Shaping a Minibinder to a DUF6283 Family Protein

An exposed nonpolar patch poses a chemical problem: a binder must cover it closely while satisfying the polar groups around it. On this DUF6283 family protein from Actinomycetes, the site combines helical leucine, valine and phenylalanine side chains with an arginine and accessible loop backbone. Nothing here is measured experimentally; all structures and binding effects are computational predictions.

Target sequence: MDDQQIGPPVPRPCASCPYRRDAPSGVWHASEYAKLPRYDAETGLQPGGLFQCHQNDGADARRRICAGWAGCHDGDELLALRLAVFSGQISPETAQSVVNYRSPVPLFDSGAEAAIHGVRDIDIPDSAALRAIEKIRRVRGDISETA

Starting binder, 65 residues: REIDIDDLSAEELKKLMRRFGDEIPESAYPYFAPFLREIEGFSIENKQQIVRIARDKYGFEVILN

Backbone model:
Amino acid sequence: MDDQQIGPPVPRPCASCPYRRDAPSGVWHASEYAKLPRYDAETGLQPGGLFQCHQNDGADARRRICAGWAGCHDGDELLALRLAVFSGQISPETAQSVVNYRSPVPLFDSGAEAAIHGVRDIDIPDSAALRAIEKIRRVRGDISETA
Amino acid sequence: REIDIDDLSAEELKKLMRRFGDEIPESAYPYFAPFLREIEGFSIENKQQIVRIARDKYGFEVILN
């Protein structure tokens, strides 16, 4: 992975961002929601990888740090941020943008709260969740339409 | 080269940065200092990632204890 490809958070978390209090439940696979509480742990016990935004992950767009992740967690305590600077995956300036990021929309107070919400309707997603899933499938191509 | 990560202080990080100055800019210092002070609480997986980055990016071996 190029050490200059990962960009700062977008100004507004995407509509399907699991950290948004208004995001539909059940949009992501259970394994994605399982990642969120791990970032609540003490810094040294957290995942070492950045949590990246899905909607701009294509070959046509620069990968970006998830804005909901940046706004929900304390950037000064994020291991993934420190490791990304250490490895050169992001610049110190990009890391500072995560530390300073403030979401314009309400977020959950923790990854655990976001995960609890996200898994609530995972077996029976409502119409808003189904629309979000369809939009994500068009962008990522890694979620089967025949699930 | 070998660096025992348990002995790496903020002062030793600055010495390391001076030794490889073009590879670790001073603007990155705030992200290394807390990192190194907290290393004792890191999971084995995360310590191993630090060793891998140090070797692959900076050319030195970090020893885990």

The binder meets the site mainly through helix 2, helix 3 and the loop between them. Each mutant is made from, and compared with, the best design so far, called the template.

1. S43G changes binder loop residue Ser43, whose backbone hydrogen-bonds to that of target Gly44. With this change, the binder is predicted to underperform the template. No reliable bound arrangement emerges. Glycine retains the bonding atoms, but its flexibility may loosen the loop that positions them.

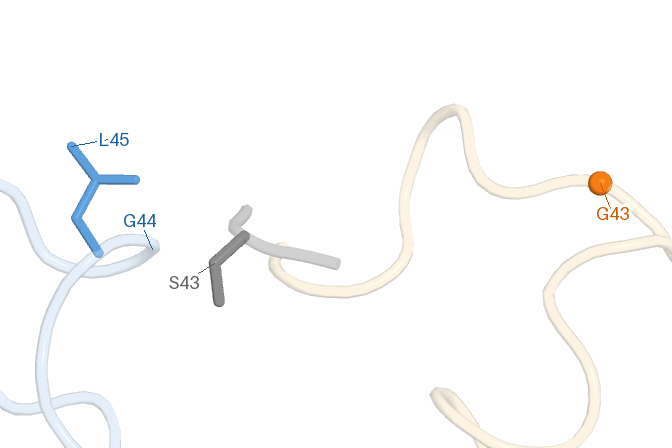
S43G overlaid on the template's pose near target Gly44 and Leu45, with the old side chain gray, the new one orange and target residues blue. In every panel, a dashed line is a polar contact in that particular model; the discussion ignores those that don't recur across predictions.

2. S43E places a negative charge at the same link to target Gly44. The mutant is classified as affinity-reducing in the prediction. Its placement is uncertain. Glutamate is less permissive than glycine about backbone angles, so flexibility alone is unlikely to explain both results.

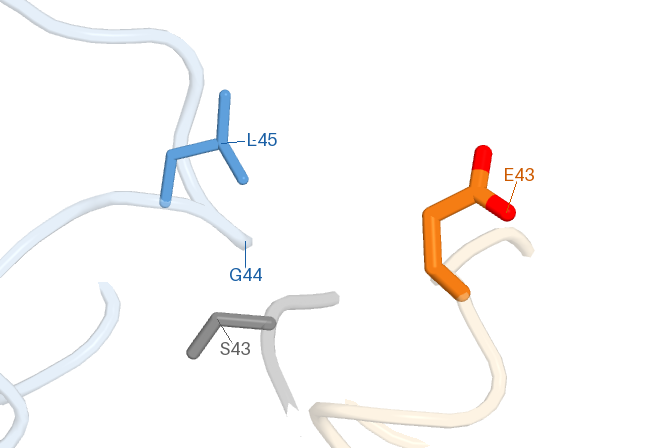
S43E overlaid on the template's pose near target Gly44 and Leu45.

3. S43F substitutes an aromatic ring for that serine beside target Gly44. Predicted affinity is compromised, and the docking is again unresolved. Since tiny, charged and bulky replacements all fare worse, serine's small hydroxyl side chain may help shape the turn into helix 3.

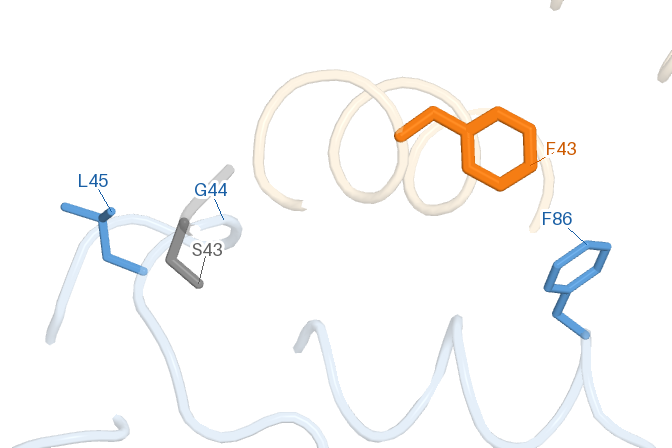
S43F overlaid on the template's pose near target Gly44, Leu45 and Phe86.

4. Q49K changes Gln49 in binder helix 3, which rests against target Leu83. This mutant is expected to bind about as well as the template. The lysine only grazes target Gly48 and Leu83, suggesting that the original contact contributes little. Gln49 stays.

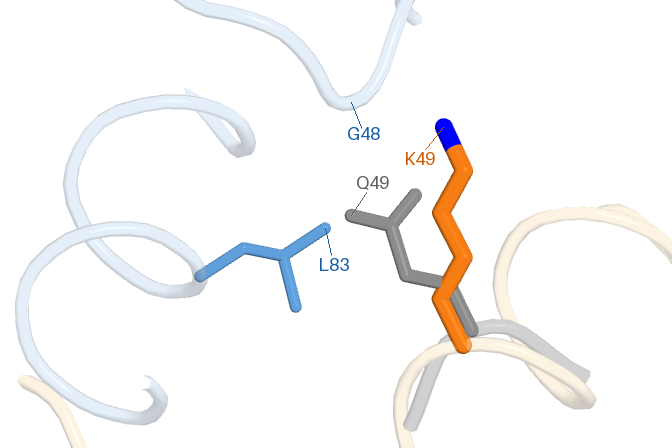
Q49K beside target Gly48 and Leu83.

5. Y58A truncates Tyr58 in binder helix 3, which both lies against target Phe86 and hydrogen-bonds to its backbone. A binder carrying alanine here is predicted to fall behind the template. Its bound position is unclear, but a methyl group can presumably replace neither the ring's surface nor the hydroxyl.

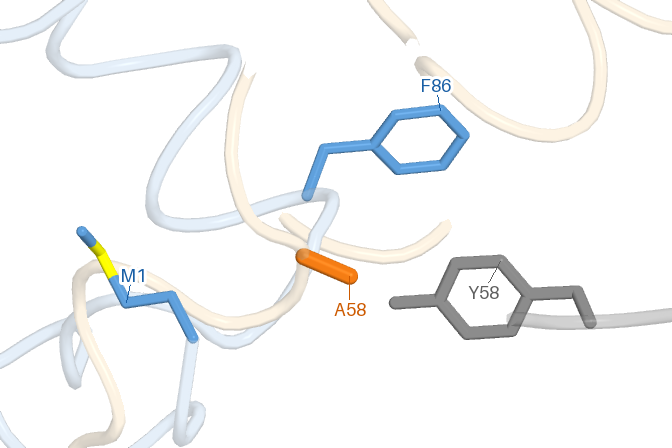
Y58A overlaid on the template's pose near target Met1 and Phe86.

6. F42R replaces binder loop residue Phe42, which covers target Gly44 and Leu79. The prediction classes this mutant as affinity-reducing. No dependable complex is obtained. Arginine's charge is costly to remove from water, which probably makes it a poor partner for this nonpolar spot.

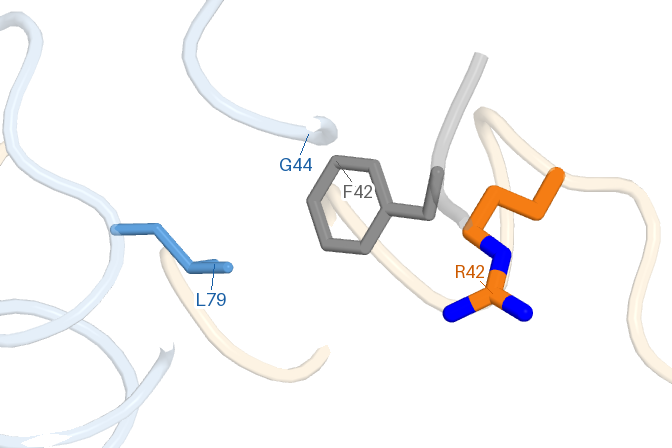
F42R overlaid on the template's pose near target Gly44 and Leu79.

7. I50N puts a polar amide in place of Ile50 in binder helix 3, which only brushes target Leu83 and Phe86. Computed affinity declines, and the mutant has no well-defined placement. Such light contacts hardly explain the loss; the isoleucine may instead support the binder's own core.

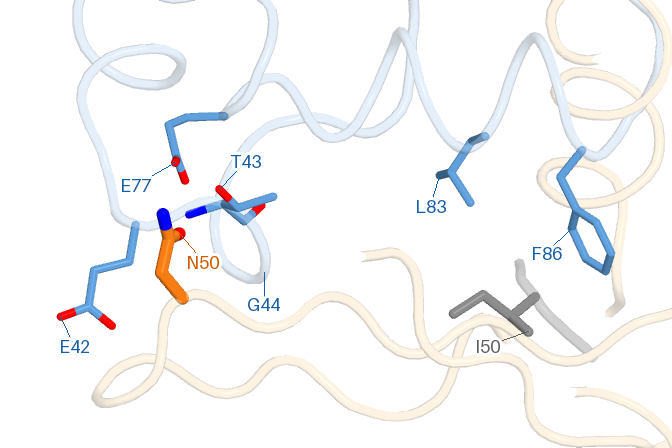
I50N overlaid on the template's pose near target residues including Gly44, Leu83 and Phe86.

8. K57I exchanges Lys57, a binder helix 3 residue lying against target Ser87, for a branched hydrocarbon. Here the predicted binding is about the same. The new contacts cannot be assigned reliably, so the result only hints that the charge is dispensable. Lys57 stays.

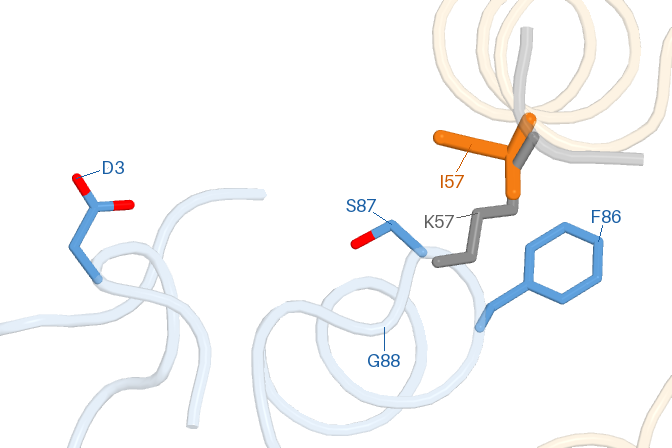
K57I near target Asp3, Phe86, Ser87 and Gly88.

9. A28V enlarges Ala28 in binder helix 2, which touches target Pro92. With valine included, the binder is expected to track the template closely. Val28 meets target Val85 and Phe86 instead, while binder Tyr31 loses its hydrogen bond to the backbone of target Gln96. Gain and loss may cancel, and the change is not kept.

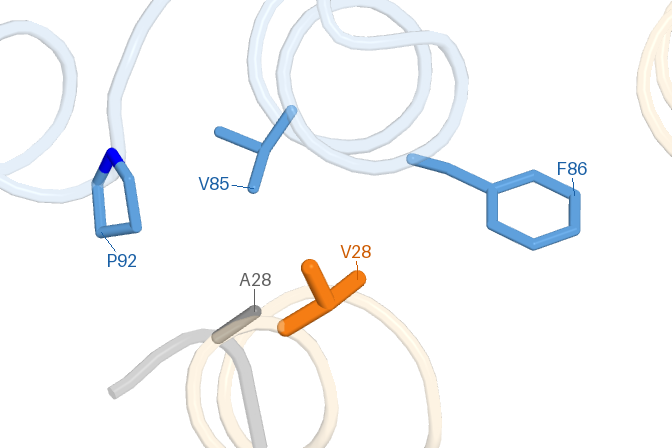
A28V beside target Val85, Phe86 and Pro92.

10. S27T adds a methyl group to Ser27, another binder helix 2 residue touching target Pro92. The mutant is computed to be affinity-neutral. Its docking is too uncertain to show what the methyl does, and the starting design remains the template.

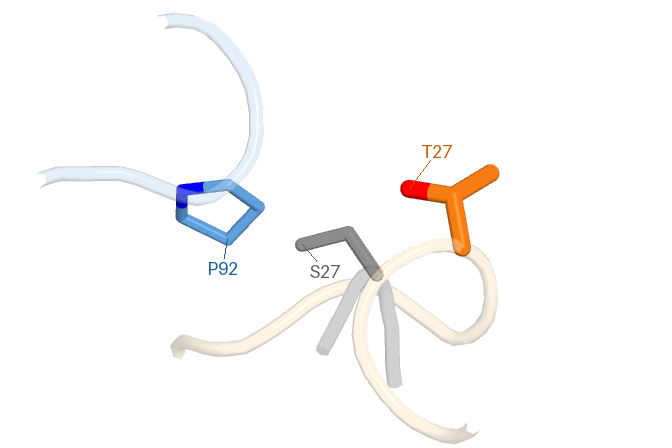
S27T near target Pro92.

11. A33Q lengthens Ala33 in binder helix 2, which has no persistent contact with the target. Predicted affinity improves. Gln33 makes no lasting contact either, but neighboring binder Pro34 now settles against target Arg82. The benefit may be indirect, through a small adjustment of the helix. This mutant becomes the template.

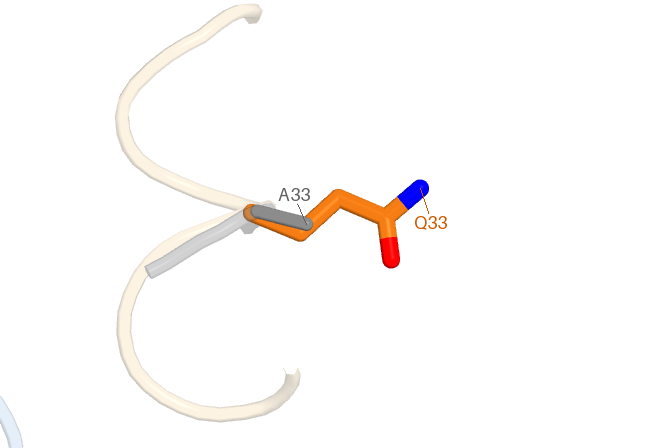
A33Q, with no target residue close enough to be drawn.

12. F35M replaces Phe35 in binder helix 2, which in the current template contacts target Leu79, Arg82 and Leu83. The result is stronger predicted binding. Met35 keeps these partners and also reaches target Phe86. A flexible nonpolar chain may follow this uneven surface better than a rigid ring. F35M joins A33Q in the template.

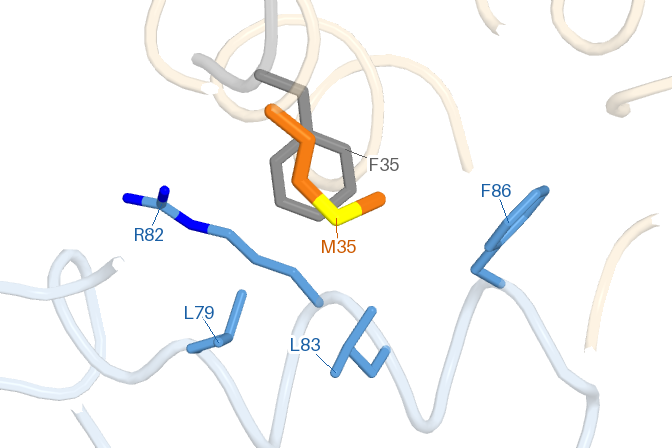
F35M among target Leu79, Arg82, Leu83 and Phe86.

13. P34G removes the ring of binder Pro34, which sits against target Arg82. The glycine-bearing binder is predicted to keep pace with the template. Gly34 forms a backbone hydrogen bond to target Arg82, but binder Arg37 comes close to that like charge. Binder Tyr31 also loses target Pro92, and binder Met35 loses target Leu79. These costs plausibly offset the bond, and Pro34 stays.

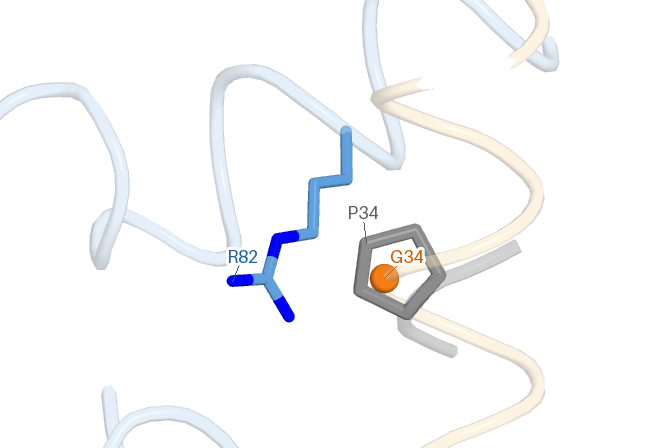
P34G beside target Arg82.

14. Y58K puts lysine in place of the binder tyrosine that covers target Phe86 and bonds to its backbone. This mutant is classed as strongly affinity-reducing in the prediction. No trustworthy binding geometry results. Like alanine, lysine lacks the ring and hydroxyl, and a charge beside the target's nonpolar surface may add a further penalty.

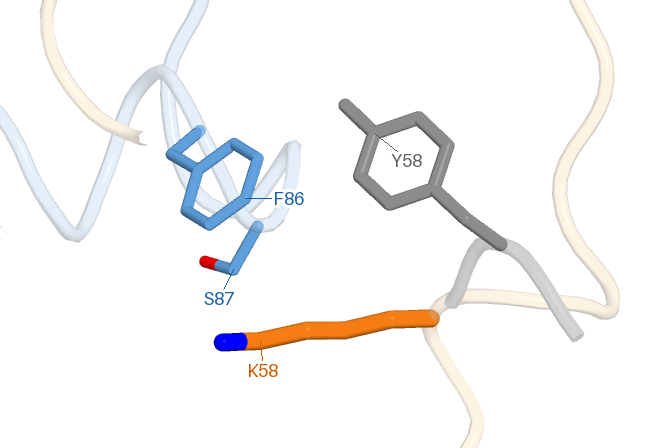
Y58K overlaid on the template's pose near target Phe86 and Ser87.

15. F20L shrinks Phe20, which reaches from binder helix 1 to target Phe86. Modelled affinity rises. Leu20 keeps that contact, while binder Ser27 parts from target Pro92. The contacts do not explain the gain, though leucine may fit more easily among the binder's helices. F20L is carried forward.

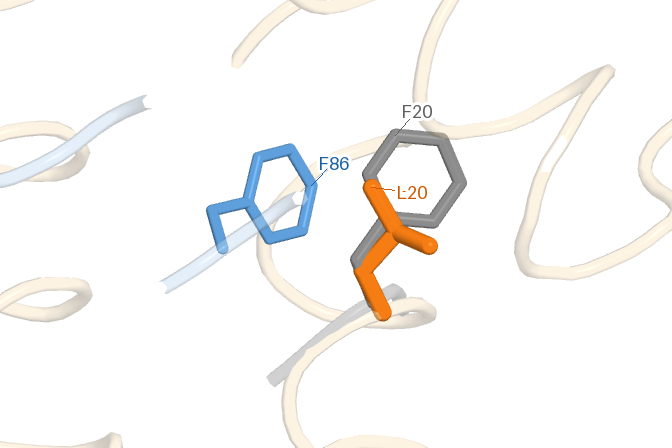
F20L beside target Phe86.

16. V replaces F in the change F32V, shortening Phe32 of binder helix 2, another partner of target Phe86. Binding is predicted to be much as before. Val32 still touches target Phe86, and binder Ser27 regains target Pro92, but binder Pro34 and Met35 lose target Arg82 and Leu79, respectively. The contacts seem redistributed without net benefit, so Phe32 stays.

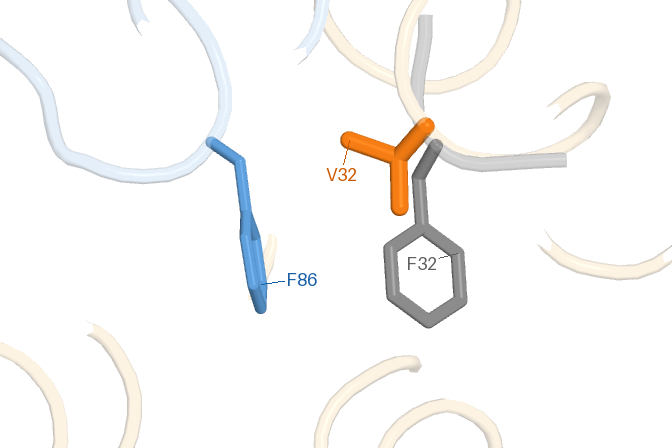
F32V beside target Phe86.

17. I53L moves the branch point of Ile53 in binder helix 3, which contacts target Leu83, Phe86 and Ser87. With leucine here, the binder is expected to trail the template. Leu53 retains target Phe86 and Ser87 but loses Leu83, which binder Ile50 now contacts. Since the isomers are equal in size, shape probably matters. Ile53 stays.

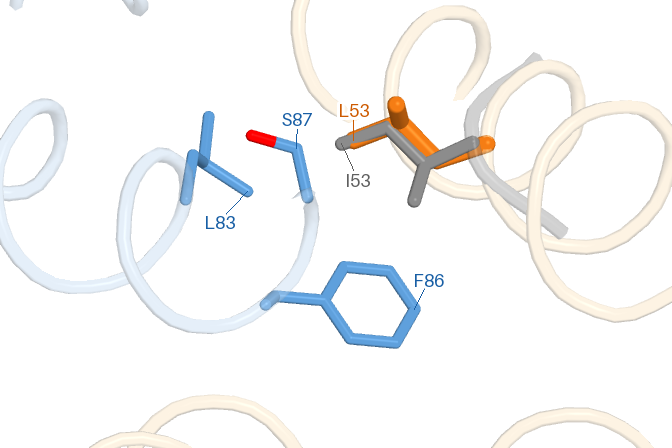
I53L near target Leu83, Phe86 and Ser87.

18. A28I enlarges binder Ala28, which now only skims target Val85 and Pro92. The computed classification is affinity-enhancing, and the change is kept. Ile28 nestles against target Val85 and Phe86, while binder Ile24 loses contact with the latter. Isoleucine may fill this space more fully than valine, although A28V was tried on an earlier template, so size is not isolated as the cause.

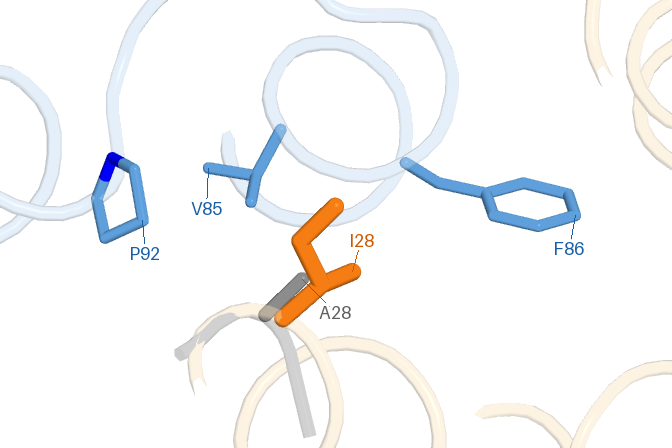
A28I beside target Val85, Phe86 and Pro92.

The best design overall combines F20L, A28I, A33Q and F35M. It is predicted to bind far better than the starting design, with a confidently modelled interface.

Final binder: REIDIDDLSAEELKKLMRRLGDEIPESIYPYFQPMLREIEGFSIENKQQIVRIARDKYGFEVILN

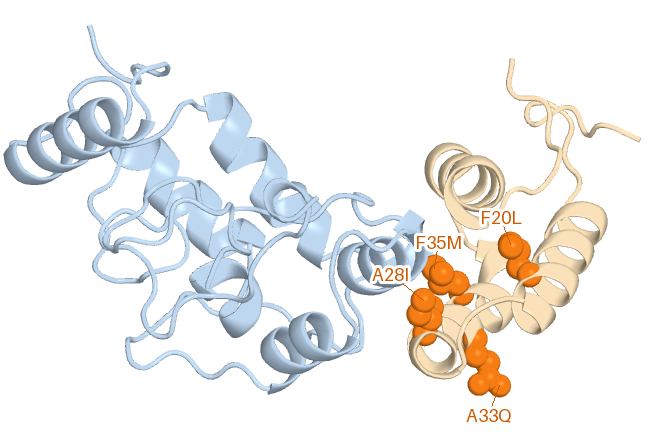
The final complex, with the target pale blue, the binder pale orange and side chains that differ from the start as orange spheres.

For this target, the predictions favor a fitted nonpolar surface around Phe86 and its neighbors Leu79, Leu83 and Val85. On the binder, that means isoleucine at 28 and 53, flexible methionine at 35 and phenylalanine at 42. Position 32 accepts phenylalanine or valine. Behind the main contacts, leucine at 20, glutamine at 33 and isoleucine at 50 are preferred, perhaps for indirect reasons.

Polar contacts border this patch. Binder Tyr58 offers both a ring and a hydrogen bond to target Phe86, and binder Ser43 pairs backbone to backbone with target Gly44. Binder Asn46 bonds to the backbone of target Gly44 and Gln46, binder Glu38 forms a salt bridge with target Arg82, and binder Tyr31 spans target Arg82, Val85, Pro92 and Ala95, though these binder residues are never varied. Binder positions 27, 34, 49 and 57 tolerate the changes tried. The predictions argue against positive charge at 42 or 58, truncating Tyr58, replacing Ser43, making position 50 polar, or treating leucine as equivalent to isoleucine at 53.